Nanobody Substitutions at the Surface of an NlpC/P60 Domain

A binder at this site on a gammaproteobacterial NlpC/P60 domain-containing protein had to cover an exposed, partly hydrophobic loop while accommodating the acidic and basic side chains around it. All structures and binding outcomes described here were computed rather than measured.

Target sequence: MAHWSEKYVGLPYVEGEMDCAGLAREVQRREFGRVIDLPSERAPGLRGLHRQIEALKTTYATPTGSPQDGDGVLMVSRGALDHIGIYCDIGGEPWVLHAMRGCAQVCLHRLRDLDGLNLTVEGFYQWLEN

Starting nanobody sequence: QVQLQESGGGLVQAGGSLRLSCAASAALSSFYIVGWYRQAPGKERAAAAAASLSGKTNAADSVKGRFTISRDNAKNTVYLQMNSLKPEDTAVYYCAAIDDDPVLRVYWGQGTQVTVSS

Computed backbone of the complex, before any changes:
Amino acid sequence: MAHWSEKYVGLPYVEGEMDCAGLAREVQRREFGRVIDLPSERAPGLRGLHRQIEALKTTYATPTGSPQDGDGVLMVSRGALDHIGIYCDIGGEPWVLHAMRGCAQVCLHRLRDLDGLNLTVEGFYQWLEN
Amino acid sequence: QVQLQESGGGLVQAGGSLRLSCAASAALSSFYIVGWYRQAPGKERAAAAAASLSGKTNAADSVKGRFTISRDNAKNTVYLQMNSLKPEDTAVYYCAAIDDDPVLRVYWGQGTQVTVSS
Repeated sequence: MAHWSEKYVGLPYVEGEMDCAGLAREVQRREFGRVIDLPSERAPGLRGLHRQIEALKTTYATPTGSPQDGDGVLMVSRGALDHIGIYCDIGGEPWVLHAMRGCAQVCLHRLRDLDGLNLTVEGFYQWLEN
Repeated sequence: QVQLQESGGGLVQAGGSLRLSCAASAALSSFYIVGWYRQAPGKERAAAAAASLSGKTNAADSVKGRFTISRDNAKNTVYLQMNSLKPEDTAVYYCAAIDDDPVLRVYWGQGTQVTVSS
């Protein structure tokens, strides 16, 4: 039985289009019937990026300790907030679907394998409905 | 049904250049994103470069600075300029077009072989 995430794996990464925000918008709309007005561009600079991520955490989502299929996954690289993915429960195992600039595509990884990508989960977030 | 046909592959020595072409049977302006993927022996197919309808582009870190994607909407053709080729660039290269309306759909070409000799 195919998981809904499979259709997104391998989609090409393009900033402002299929990036972390673009992926989240499309998944929520297509799979969960939610409209989420996430910004299309990364804010410039460390302070700008920090403020953008802070806004995502409070405007569009609320923290959860018990993530479910479709919830947000906020990830950190080298001590800095890096990007957001989508939680996927596949066969009872936690995965993240995320758009990765460096490998130029949407990828699906087990949460336990994120260390090998130099990524650490900051937290899980339930999307707020419009 | 959209058809994509790649051309321009072949054998080239390391350090050389190739330009791949992908002719589409539908207007390129009808696609959300067009891209080039590659599948090296024993590996999964992976994105190499992509271009959006608005002209934004991206390339995988492994080819950034060496590969440039471009599009000619008048000719319905997507190009991949590959410079400073390395043996690890040896792969079958596939053109892809992504349509997201009304459903998410990916159209694939048949692939063209690129072989880089040392």

Residues are numbered sequentially along each chain, not by an antibody scheme. The site comprised target loop residues G10 to M18, helical K7, Y8, E26, R30 and R101, and strand residues A104 and Q105. Each variant was made from and compared with the baseline, the best design up to that point. All substitutions were in the nanobody.

1. S54->I in CDR2 reduced predicted binding. Serine had hydrogen-bonded to target E17, whereas isoleucine only grazed it. Leaving that carboxylate without its hydroxyl partner was the likely cost. The starting design remained the baseline.

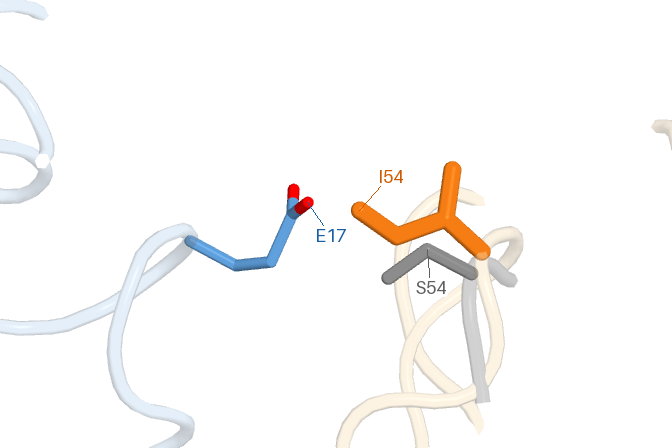
S54->I beside target E17, with the old side chain in gray, the new one in orange and target residues in blue. Here and below, any dashes link polar atoms that lie close in one sampled model; the text counts only contacts that most of the models share.

2. A50->T in CDR2 was computed to be strongly unfavorable. Alanine had rested against target P12, and the threonine variant gave no reliable model of the complex. A branched, polar side chain may have fitted this close nonpolar contact poorly.

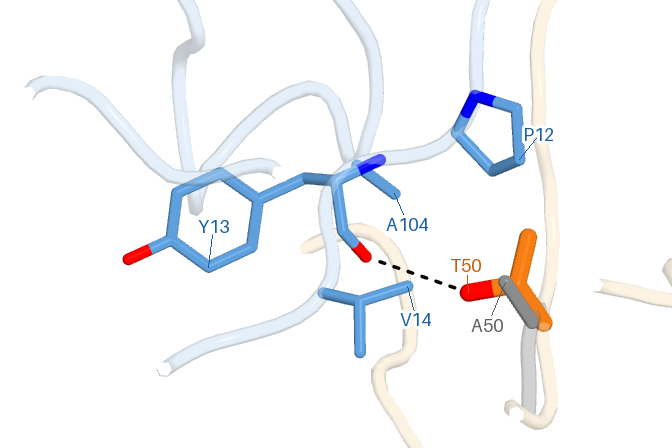
A50->T with target P12, Y13, V14 and A104.

3. With D100->N in CDR3, predicted binding improved. Aspartate had placed a negative charge near target E26. The neutral amide probably relieved that repulsion, while the backbone hydrogen bond to target R30 survived. Framework Y37 also gained contact with target P12. This variant became the baseline.

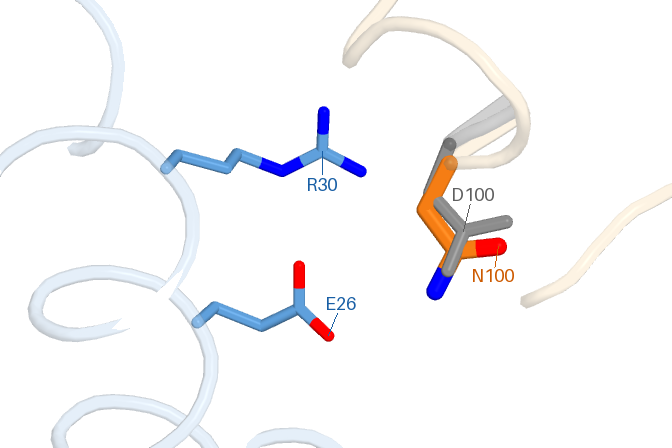
D100->N with target E26 and R30.

4. N58->D in CDR2 and V103->N in CDR3 together improved predicted binding. N58 had contacted target Y13 and hydrogen-bonded to the backbone of target R101. Aspartate instead formed a salt bridge with R101, met V14 and hydrogen-bonded to the E15 backbone, plausibly outweighing the nearby E15 charge. Residue 103 stayed peripheral, and nanobody Y32 traded backbone hydrogen bonds for packing. Neither substitution was isolated, and both were carried forward.

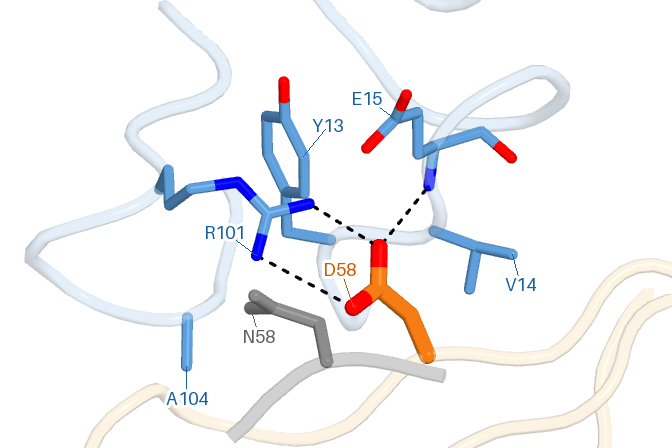
N58->D with target Y13, V14, E15, R101 and A104.

5. Combining S52->Q and T57->L in CDR2 with P102->L in CDR3 sharply reduced predicted binding. S52 had hydrogen-bonded to target E17, T57 had brushed V14, and the P102 backbone had bonded to K7. The variant could not be placed confidently. Crowding or a less rigid CDR3 might have been responsible.

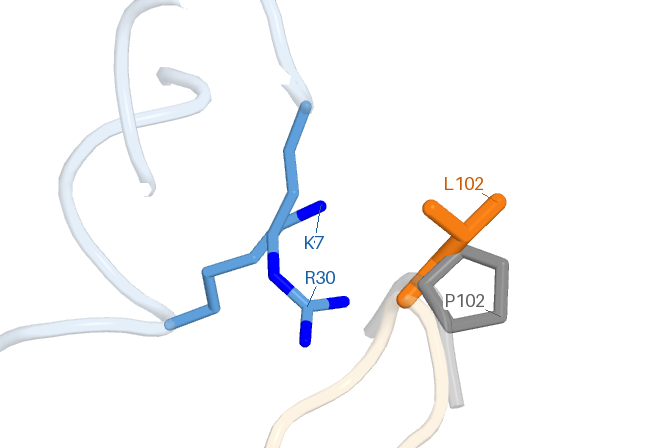
P102->L with target K7 and R30.

6. L104->A in CDR3 was computed to be highly unfavorable. Leucine had lain against target K7, Y8 and R30, where an aromatic ring and the aliphatic stems of basic residues offered nonpolar surface. With only a methyl group left, no dependable binding geometry emerged, suggesting that leucine anchored this end of the interface.

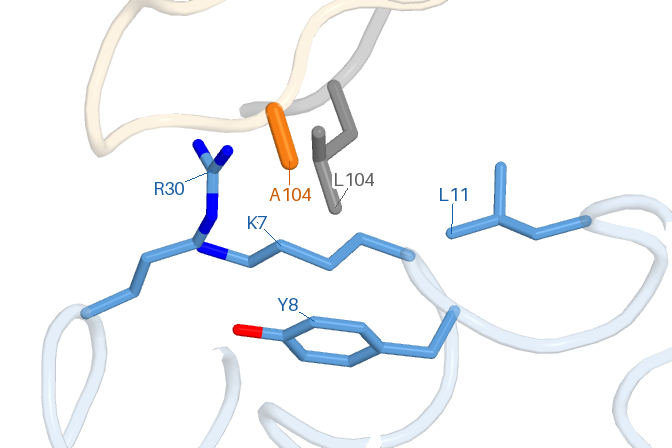
L104->A with target K7, Y8, L11 and R30.

7. Predicted binding fell with Y32->V and I33->L in CDR1 plus I98->V in CDR3. Tyrosine had covered target E17, M18 and E26, but valine made no lasting contact. L33 kept P12 and added M18, and V98 still reached L11. Losing the ring was a plausible, unisolated cause.

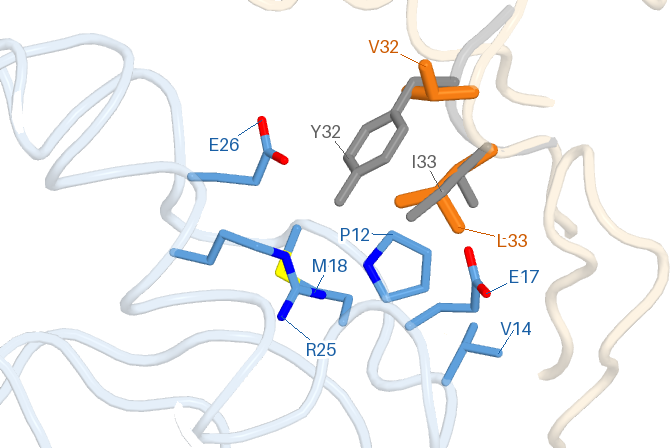
I33->L and Y32->V with target P12, V14, E17, M18, R25 and E26.

8. Y32->F, together with the reversions D58->N and N100->D, greatly reduced predicted binding. F32 retained only target M18. N58 returned to target Y13, giving up the R101 salt bridge and the E15 backbone bond. D100 turned a hydrogen bond with target R30 into a salt bridge, which evidently did not compensate for the other changes.

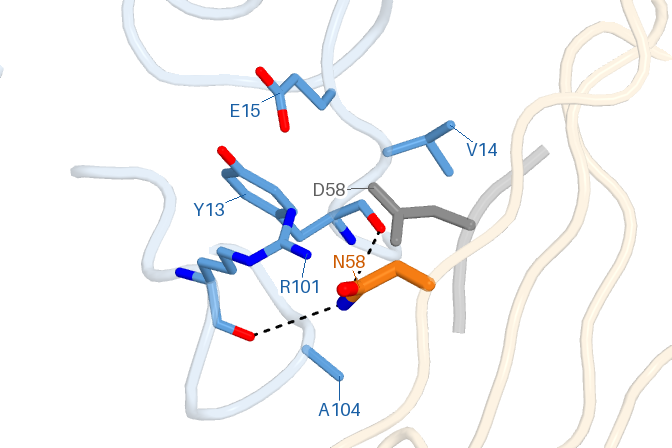
D58->N with target Y13, V14, E15, R101 and A104.

9. The CDR2 pair K56->T and D58->Y was computed to be very unfavorable, and the binding mode became uncertain. Lysine had lain along target E17, where the shorter threonine might not reach. Tyrosine could not reproduce the salt bridge to target R101 and may have been too bulky.

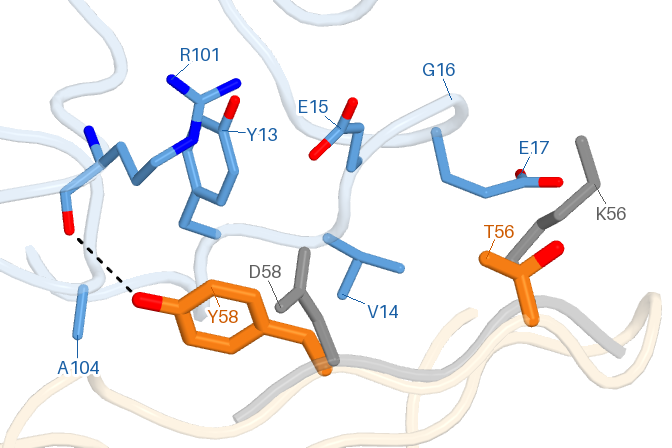
D58->Y and K56->T with target Y13, V14, E15, G16, E17, R101 and A104.

10. Y32->R in CDR1 with A59->Y in CDR2 lowered predicted binding substantially. Arginine formed a salt bridge with target E26 but abandoned the packing against E17 and M18. Y59 only skimmed target A104, from a position previously without steady contact. CDR3 also lost backbone hydrogen bonds to target K7 and R30, so the new ion pair may have come at the expense of overall fit.

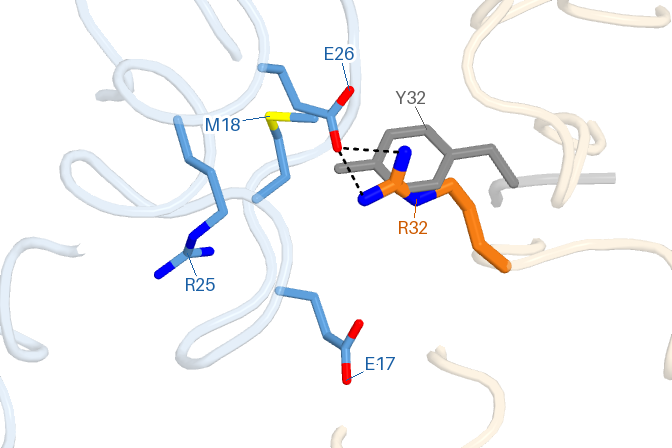
Y32->R with target E17, M18, R25 and E26.

11. In CDR3, I98->V with P102->Y was computed to be unfavorable. V98 preserved the contact with target L11. Y102 kept the backbone bond to target K7, leaned against R30 and added hydrogen bonds to R30 and E31. These richer contacts did not explain the decline.

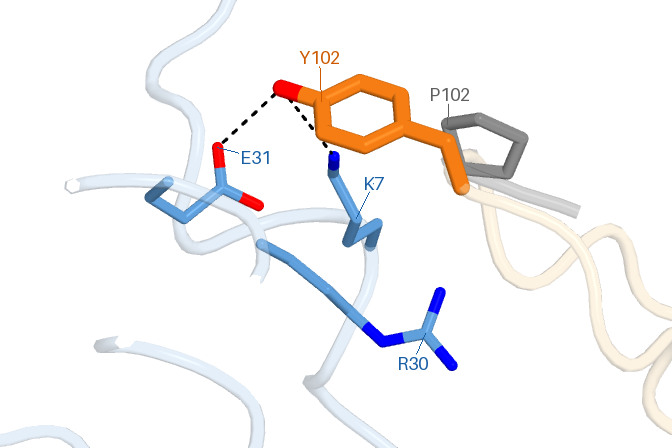
P102->Y with target K7, R30 and E31.

12. K56->Q in CDR2 left predicted binding essentially unchanged. Lysine's packing against target E17 gave way to light contacts from V14 to E17, while nanobody Y32 replaced S52 as a hydrogen-bond partner of E17. The positive charge thus appeared dispensable. The baseline from variant 4 was retained.

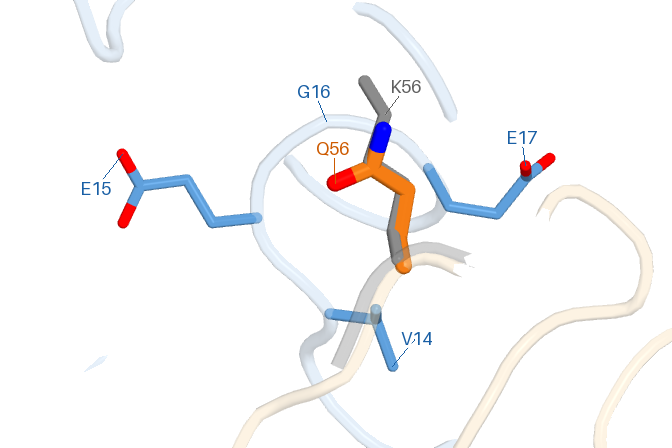
K56->Q with target V14, E15, G16 and E17.

13. I33->S, S52->W and L104->E, one in each CDR, severely reduced predicted binding and yielded no trustworthy complex. They removed hydrophobic cover from target P12, replaced a small partner of E17 with a large ring, and put a carboxylate where leucine had met K7, Y8 and R30. Any of these could have contributed.

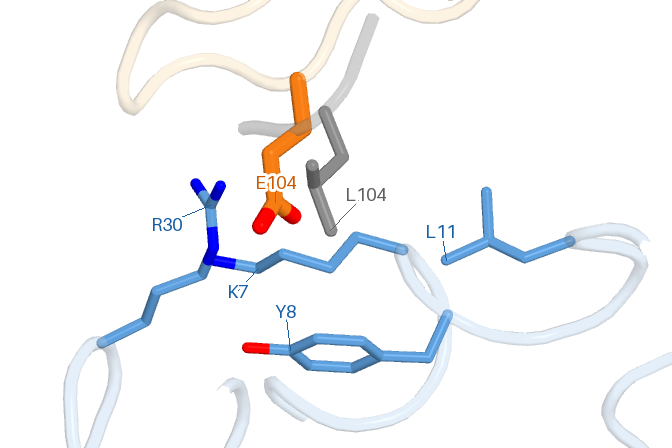
L104->E with target K7, Y8, L11 and R30, the variant being superimposed on the baseline pose.

14. Predicted binding dropped steeply with S52->R and D58->G in CDR2, and no convincing orientation was found. Arginine complemented target E17 in charge but needed far more room than serine. Glycine removed the side chain that had engaged target V14, E15 and R101.

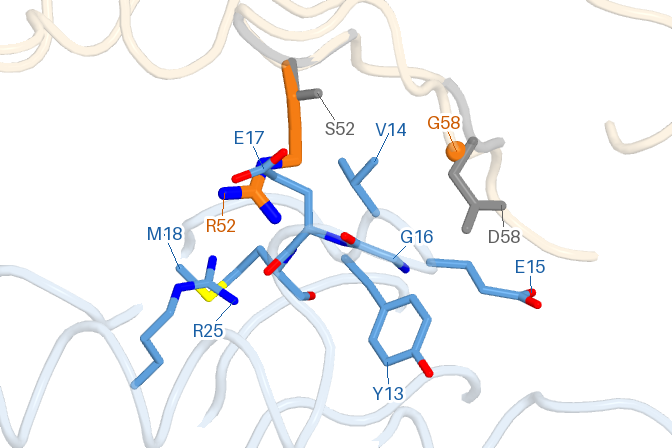
D58->G and S52->R with target Y13, V14, E15, G16, E17, M18 and R25, the variant being superimposed on the baseline pose.

15. Y32->F in CDR1 with D101->E in CDR3 made little difference to predicted binding. Phenylalanine lost target E17 but kept M18 and E26, and nanobody residue 101 still bonded through its backbone to target R30. This pointed toward the reversions as the main liability in variant 8. Neither substitution was kept.

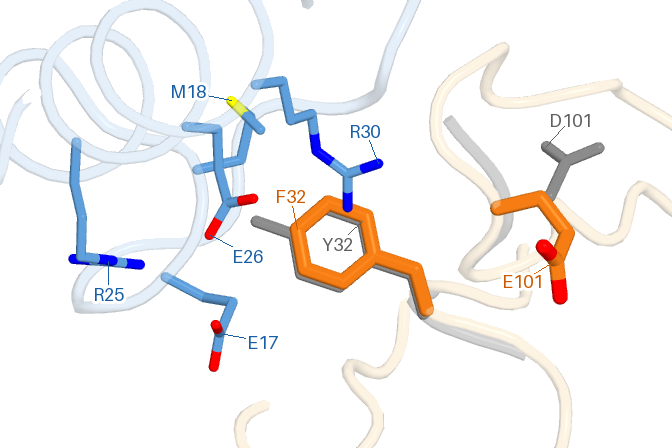
Y32->F and D101->E with target E17, M18, R25, E26 and R30.

16. I33->F in CDR1, K56->Q in CDR2 and R105->T in CDR3 were computed to be favorable together. Isoleucine had contacted only target P12, whereas phenylalanine also spanned V14, E17 and M18, taking over the last two from nanobody Y32. Q56 met target V14 and E17 and hydrogen-bonded to the E15 backbone. Residue 105 had no steady contact before or after. Since K56->Q alone had been neutral, the ring was a plausible contributor, although it was not isolated. This variant became the baseline.

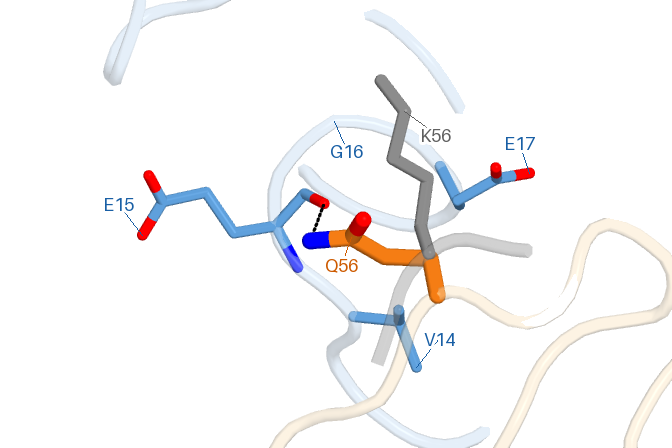
K56->Q with target V14, E15, G16 and E17.

17. Y32->F, D58->I and L104->V, spread over the three CDRs, markedly reduced predicted binding and left the complex poorly defined. Y32 had by then only glancing contacts. Likelier causes were the loss of aspartate's polar bonds to target E15 and R101, and valine's shorter reach toward K7, Y8 and R30.

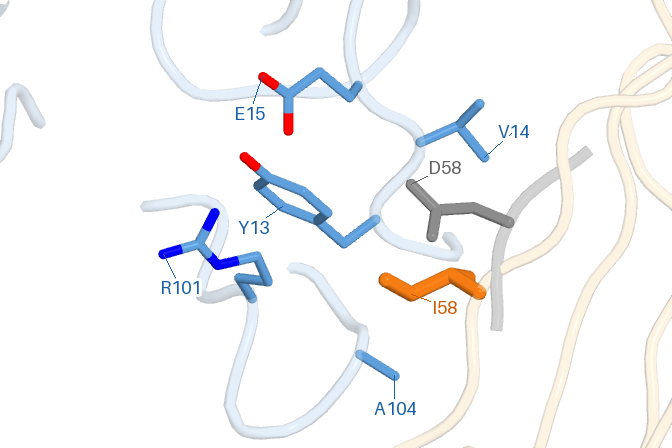
D58->I with target Y13, V14, E15, R101 and A104.

18. The CDR3 substitutions D101->T and L104->N were computed to be strongly unfavorable, with no credible bound arrangement. D101 had bonded to target R30 through its backbone, which threonine could in principle also do. Exchanging leucine for a polar amide beside target K7 and Y8 was the more probable cause.

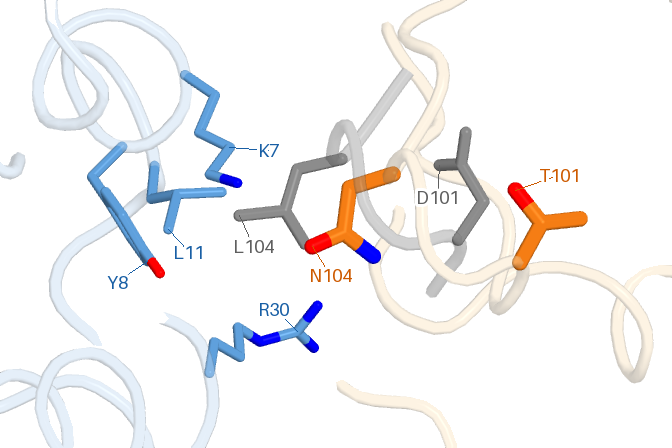
L104->N and D101->T with target K7, Y8, L11 and R30, the variant being superimposed on the baseline pose.

Variant 16 was the best design overall, with a confidently modelled interface and far better predicted binding than the start. It carried I33->F, K56->Q, N58->D, D100->N, V103->N and R105->T.

Final nanobody sequence: QVQLQESGGGLVQAGGSLRLSCAASAALSSFYFVGWYRQAPGKERAAAAAASLSGQTDAADSVKGRFTISRDNAKNTVYLQMNSLKPEDTAVYYCAAIDNDPNLTVYWGQGTQVTVSS

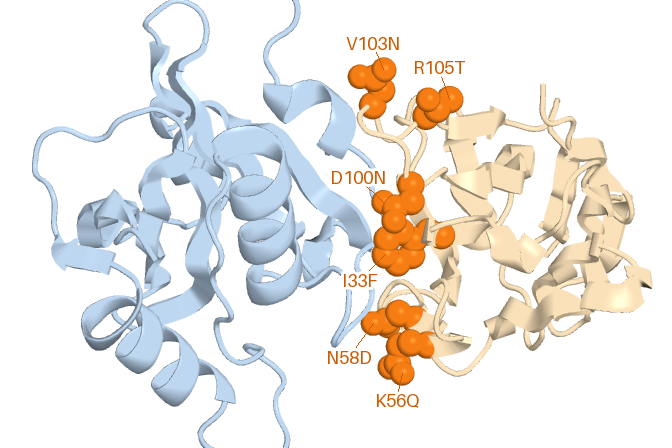
The final complex, with the target in pale blue, the nanobody in pale orange and side chains differing from the start as orange spheres.

The predictions favored hydrophobic cover over the target loop: a phenylalanine at nanobody position 33 across P12, V14 and M18, a small alanine at 50 against P12, and isoleucine at 98 against L11. Leucine at 104 was preferred against target K7, Y8 and R30, and predicted binding fell sharply in every variant that replaced it.

Around these contacts, the models favored compact polar groups: serines at nanobody positions 52 and 54 beside target E17, aspartate at 58 paired with target R101, and neutral asparagine at 100 near target E26 and R30. Glutamine served at 56, and phenylalanine was tolerated at 32.

The predictions argued against enlarging residues 50 or 52, making 54 hydrophobic, removing the acid at 58, restoring it at 100, or making 104 smaller or polar, although several of these changes were tested only in combination. Added salt bridges and hydrogen bonds did not by themselves ensure better predicted binding.